# Binding a strand and helix of a Pseudomonas repressor

The target is the glycine cleavage system transcriptional repressor from Pseudomonas, or possibly one domain of it. Its binding site combines a strand with a neighbouring helix and nearby loops.

Target sequence: MVRSATLESRPEALPYVAYVSSAYRPDIINELCQFFIDHNVELENLICDTYQAPQTGGTMLNATFTVTLPAGTQISWLRDQFLDFADALNLDALIEPWRPQAPM

The starting design is a 69-residue minibinder: NSISSGEILSRLTIHMEGDRGFLPIESSLPEGATPEQAEEIAAIDESMIRVGIAYVERDLARREARANQ

Co-folded model of the target and the binder:
């Protein structure tokens, strides 16, 4: 719940949001954790929902990671690494700058 | 048409604050859930909690290791 007040730019913080969707498997979050730890990406917040797909009856997962990238990160390189990682695991994923907009 | 229509079964939230993490989890059984569905949801919840705790511990340990360089 408590996600910080949105403030003016902070010189050393690079806040990003990663969205992941997939059929549920128990190891998905652990695999993403490993990727973020290996790249010095710090977790700020995670919202992970499981739900049943009405068409298939299968269990699905949506995860939203709010993370901080280290200063000096080559953003386009990290994004490409993340998308390649997700693709290799058959995850539907993207990562983008966090923007102050209407909270969910 | 483009409406997301899944019913949320479980929500794990992790919030990191300083040197601590909070991990609330919420679950709902769908209306008319069978015992088999209830067991599956419970197994998912247990797995998500376990993985979430491990993630928090690893992230905090990594932060501590960096501070001690």
């Amino acid at each position: 719940m408590v996600r910080s007040a949105t403030l003016e730019s902070r010189p050393e913080a690079l806040p990003y949001v990663a969205y992941v969707s997939s059929a549920y498997r128990p190891d998905i979050i652990n695999e993403l954790c490993q990727f973020f730890i290996d790249h010095n990406v710090e977790l700020e917040n995670l919202i992970c929902d499981t739900y049943q797909a009405p068409q298939t009856g299968g269990t699905m997962l949506n995860a939203t990671f709010t993370v901080t990238l280290p200063a000096g990160t080559q953003i386009s390189w990290l994004r490409d690494q993340f998308l390649d990682f997700a693709d290799a695991l058959n995850l539907d994923a993207l990562i983008e700058p966090w923007r102050p907009q209407a909270p969910m | 048409n483009s409406i997301s229509s899944g019913e949320i079964l479980s929500r794990l939230t992790i919030h990191m604050e300083g040197d601590r993490g909070f991990l609330p989890i919420e679950s709902s059984l769908p209306e008319g859930a069978t015992p088999e569905q209830a067991e599956e949801i419970a197994a998912i919840d247990e797995s998500m909690i376990r993985v979430g705790i491990a993630y928090v511990e690893r992230d905090l340990a990594r932060r501590e290791a960096r501070a001690n360089q």

The binder's first strand pairs with target residues E44 to T50, while its helix lies against target I29 to I37 and reaches E42. All structures and binding changes here are a computer's predictions, and none has been observed experimentally. Each round mutates the parent sequence, the top-ranked binder up to that point, and is judged against it.

## The strand edge and the helix face

Round 1 changes S to N at position 10, on the binder's strand, and D to Q at position 59, on its helix. The result is a better predicted binder and becomes the parent sequence. N10 keeps serine's hydrogen bonds to target T50 and adds side-chain bonding and packing there. Q59 still bonds to the backbone of target L43 and now also rests against that residue. Either mutation could be responsible.

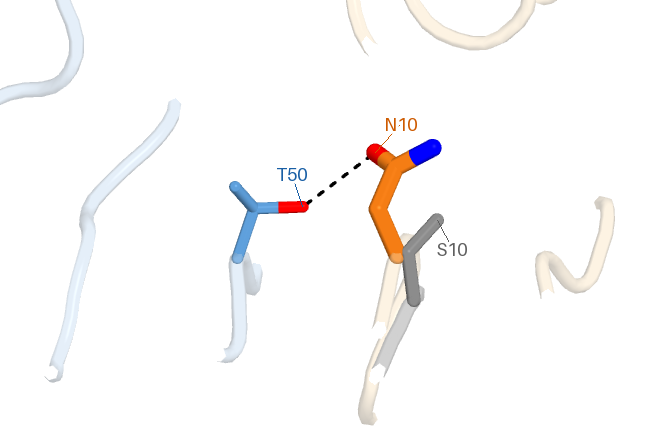
S to N at position 10 beside target T50, with the old side chain gray, the new one orange and target residues blue. The close-ups each come from a single predicted structure, whose polar contacts are dashed; the description keeps to bonds found in a majority of the models.

Round 2 tries G to L at position 52, in the helix, and gives a much poorer predicted binder. Glycine makes no lasting contact, whereas leucine reaches target I29 and L46. However, binder L9 and N10 lose part of their hold on target T50. The added bulk probably wedges the partners apart enough to disturb the strand.

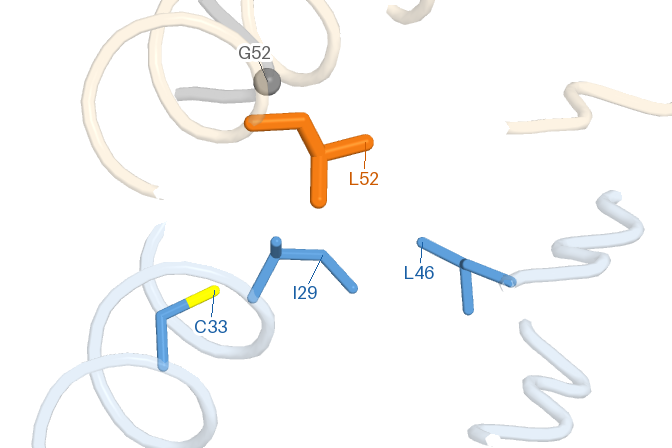
G to L at position 52, with target I29, C33 and L46.

Round 3 combines S to A at position 47 with R to E at position 66, both in the helix. This variant is a poorer predicted binder. S47 only grazes target Y24 and P26, so alanine gives up little. R66 forms a salt bridge with target E42 that E66 cannot, and binder R63 also loses contacts nearby. Placing acid beside acid is the likelier cause, though it is not tested alone.

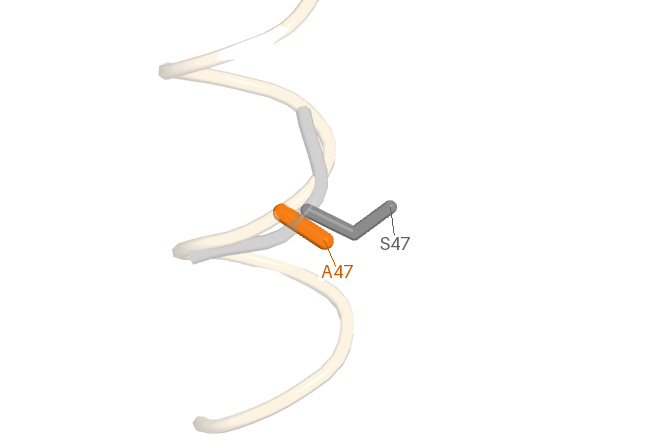
S to A at position 47, with the old binder laid onto the new pose and no target residue close enough to draw.

Round 4, Y to F at position 55, yields a comparable predicted binder, so tyrosine stays. Both rings sit against target C33, I37 and L43, suggesting that this nonpolar patch has little use for the hydroxyl.

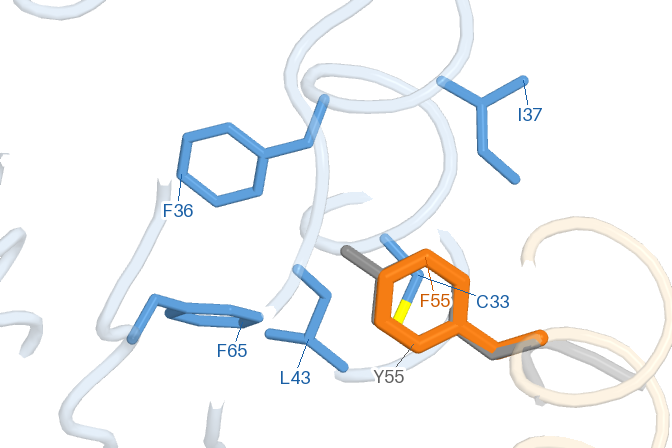
Y to F at position 55, among target C33, F36, I37, L43 and F65.

## Side chains along the paired strand

Round 5 pairs N to Q at position 10 with R to Q at position 11, producing a far poorer predicted binder. Q10 keeps the hydrogen bonds to target T50 but loses the packing. Q11 still lies against target I47 and D49, but a neutral hydrogen bond replaces arginine's salt bridge to D49. Both losses may contribute.

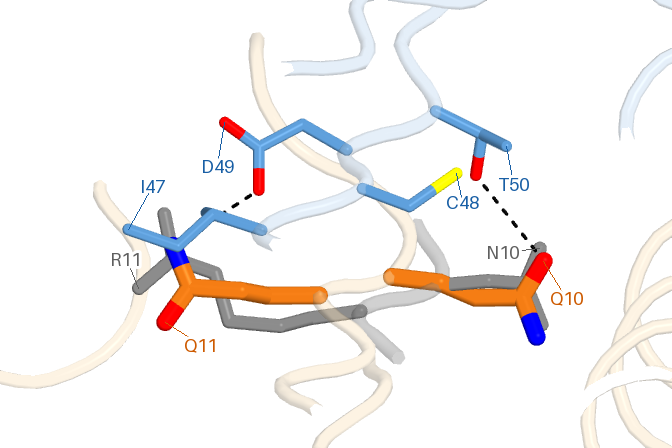
N to Q at position 10 and R to Q at position 11, with target I47 through T50.

With H to D at position 15, round 6 is a much poorer predicted binder. Histidine only brushes target E44 and N45. Aspartate instead meets target I47 and pairs with the C48 backbone, as the binder moves and its R58 loses a hydrogen bond to target Q34. Repulsion from target E44 may push the strand out of register.

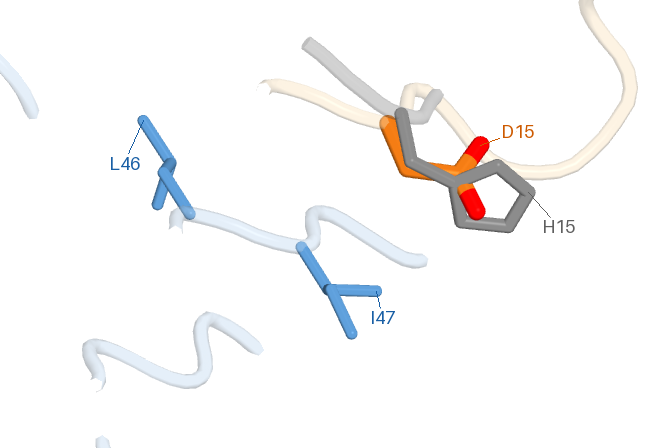
H to D at position 15, with target L46 and I47 and the old binder laid onto the new pose.

Round 7 makes two mutations, R to K at position 11 and V to K at position 51, and the outcome is a poorer predicted binder. K11 keeps the charge yet loses the salt bridge to target D49, perhaps lacking arginine's reach and broad bonding tip. In the helix, K51 retains valine's contacts with target I29 and N30 and bonds to the target P26 backbone, though a charge beside nonpolar I29 may carry a cost.

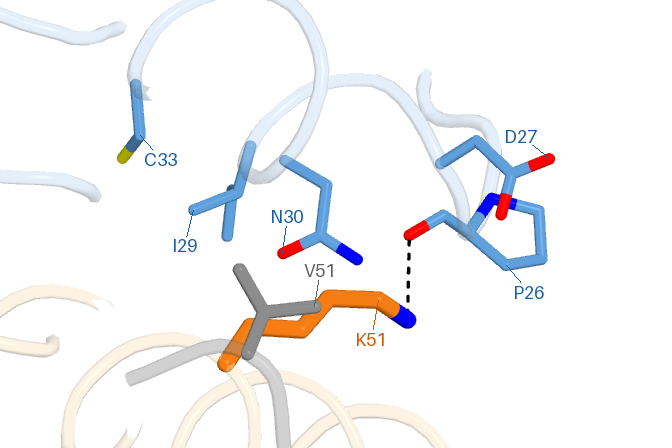
V to K at position 51, with target P26, D27, I29, N30 and C33.

## The periphery of the interface

In round 8, R to M at position 62 makes a better predicted binder, which takes over as the parent sequence. Arginine in this helix position bonds to the backbone of target I37, while methionine settles against target N40, V41 and E42. Binder Q59 gains contacts with target I37 and V41, and binder Y55 regains target F65. A flexible, uncharged side chain seems to let the helix sit more snugly.

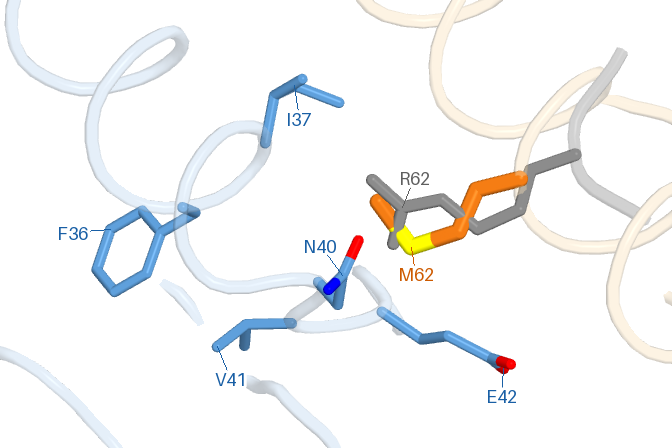
R to M at position 62, with target F36, I37, N40, V41 and E42.

Round 9 changes E to A at position 7, in the loop before the strand. The variant is neither a better nor a poorer predicted binder and is not kept. Glutamate only skims target T50 to Q52, and alanine skims Y51, so little appears to be at stake.

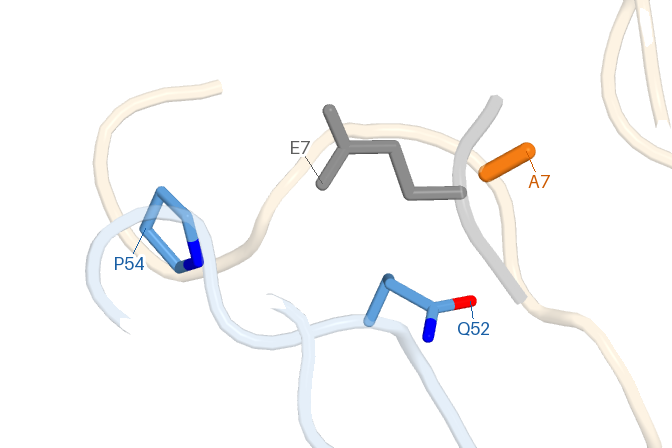
E to A at position 7, near target Q52 and P54.

Round 10, S to T at position 27, also gives an essentially equivalent predicted binder, and serine remains. Neither residue, on the binder's third strand, makes sustained contact with the target.

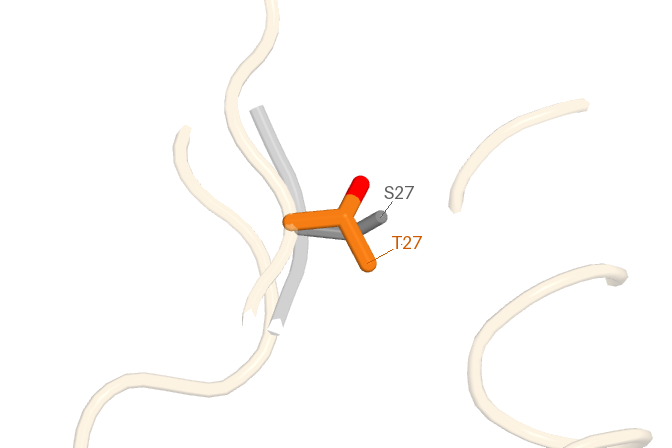
S to T at position 27, with no target residue near enough to draw.

## The middle of the strand pairing

Round 11 introduces I to Q at position 14 and is a far poorer predicted binder. Isoleucine nestles against target L43 and L46 while its backbone pairs with L46. With glutamine, the binder cannot be placed reliably, probably because a polar amide suits those leucines badly.

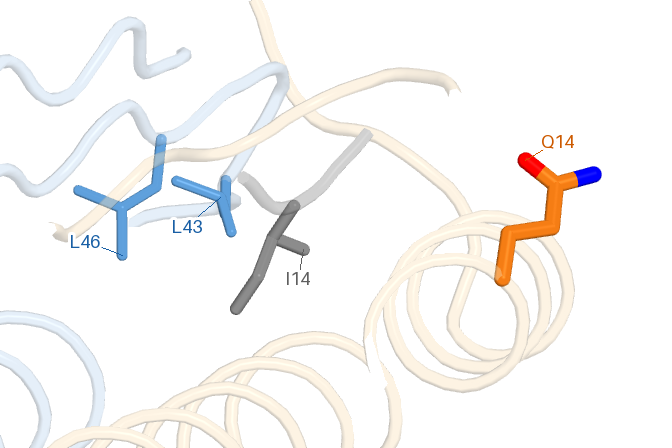
I to Q at position 14, with target L43 and L46 and the variant laid onto the earlier design's pose.

Round 12 joins I to R at position 14 with I to A at position 44. Again the variant is a much poorer predicted binder, with no dependable placement. Arginine brings charge to the leucine patch, and alanine trims a helix side chain that touches target Y24 and T50. Round 11 suggests that position 14 could suffice, leaving the cost of A44 unknown.

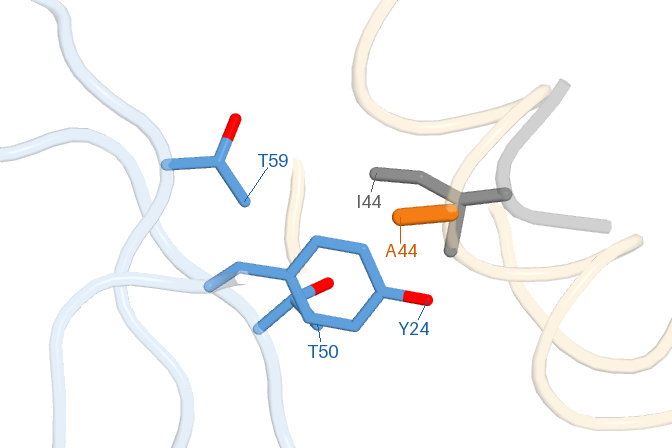
I to A at position 44, with target Y24, T50 and T59.

Round 13 tests R to Q at position 11 with L to E at position 12. A far poorer predicted binder results, and its position on the target is uncertain. Q11 cannot form the salt bridge to target D49. L12 pairs with target C48 through its backbone, which glutamate could also do, but the new charge may unsettle the strand.

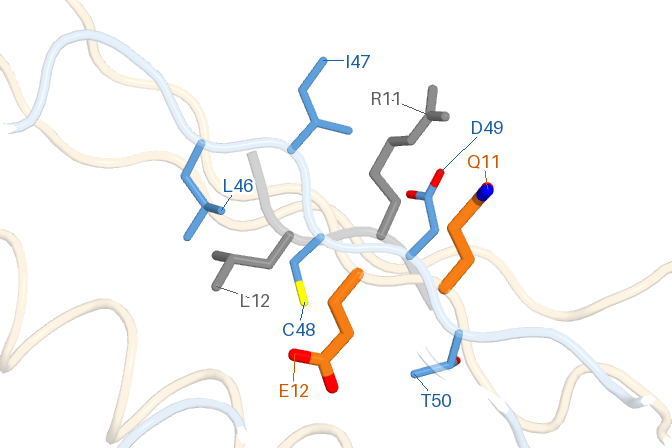
R to Q at position 11 and L to E at position 12, with target L46 through T50 and the variant laid onto the earlier design's pose.

## The acidic corner and the strand

Round 14 makes E to Y at position 7 and R to F at position 66, giving a much poorer predicted binder. Neither aromatic residue finds a lasting contact. R66's salt bridge to target E42 and its contacts with target N40 vanish, the binder moves, and its helix loses packing against target I29 and I37. Losing arginine plausibly matters most, although tyrosine may contribute.

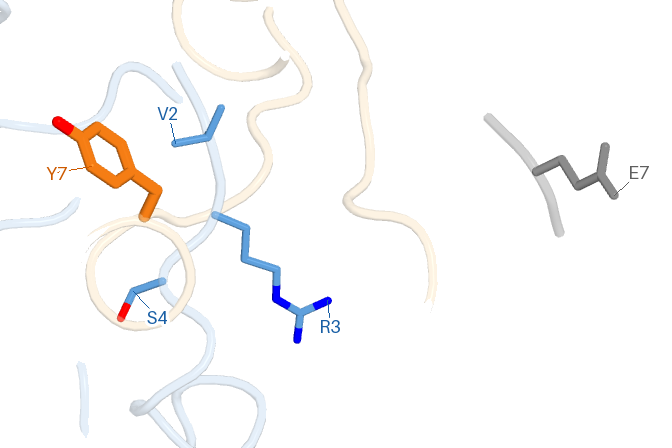
E to Y at position 7, with target V2, R3 and S4 and the old binder laid onto the new pose.

Round 15 couples T to I at position 13 with R to Q at position 66. This too is a far poorer predicted binder, and no trustworthy complex emerges. T13 makes only glancing contact with target L46 and I47, while Q66 lacks the charge to pair with target E42. Every replacement of R66 fares badly, but each comes with a second mutation.

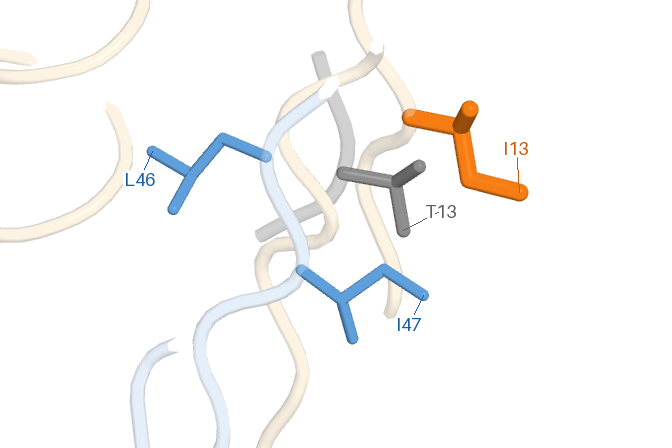
T to I at position 13, with target L46 and I47 and the variant laid onto the earlier design's pose.

Round 16 reverts N to S at position 10 and yields a poorer predicted binder. Serine preserves the bonds involving backbone but loses the extra hydrogen bond and packing with target T50. This isolates a benefit of asparagine, while Q59's share in round 1 remains unresolved.

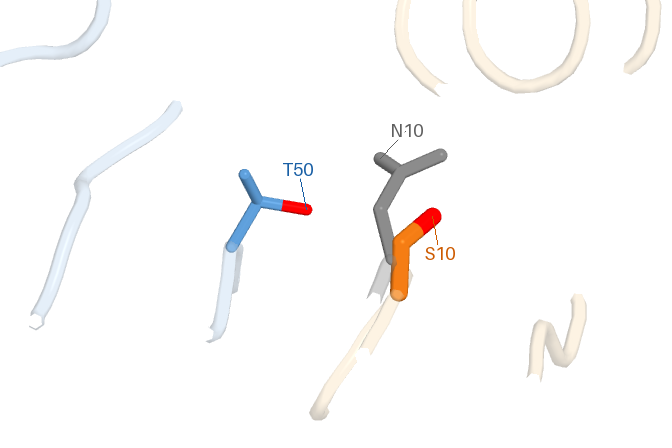
N to S at position 10, beside target T50.

## What the target wants

The best design comes from round 8 and is a better predicted binder than the start, with a confidently modelled interface. It carries S to N at position 10, D to Q at position 59 and R to M at position 62.

Its sequence: NSISSGEILNRLTIHMEGDRGFLPIESSLPEGATPEQAEEIAAIDESMIRVGIAYVERQLAMREARANQ

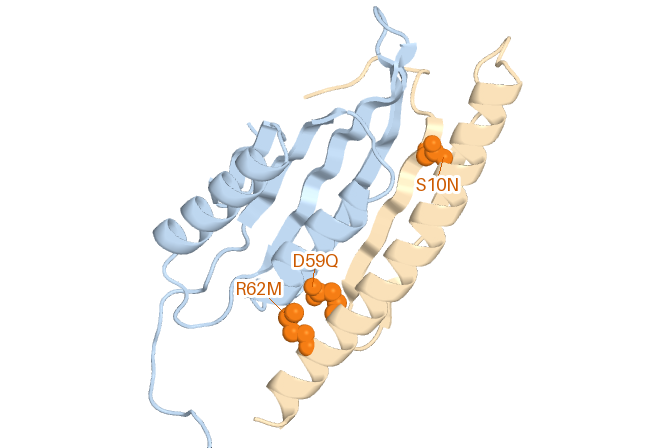
The whole final complex, with the target pale blue, the binder pale orange and side chains that differ from the start as orange spheres.

The predictions favor a binder strand paired with target E44 to T50, with asparagine at 10 for target T50 and a hydrophobic side chain at 14 for target L43 and L46. On the binder helix, they favor a tyrosine or phenylalanine ring at 55 over target C33, I37 and L43, and methionine at 62 along target N40 to E42. Glutamine at 59 and arginines at 11 and 66, facing target D49 and E42, look worth keeping, though that evidence comes from paired mutations.

Binder position 7 tolerates alanine, and 27 tolerates threonine. The predictions argue against bulk at 52, polar or charged residues at 14, and acid at 15 or, less certainly, at 12 and 66.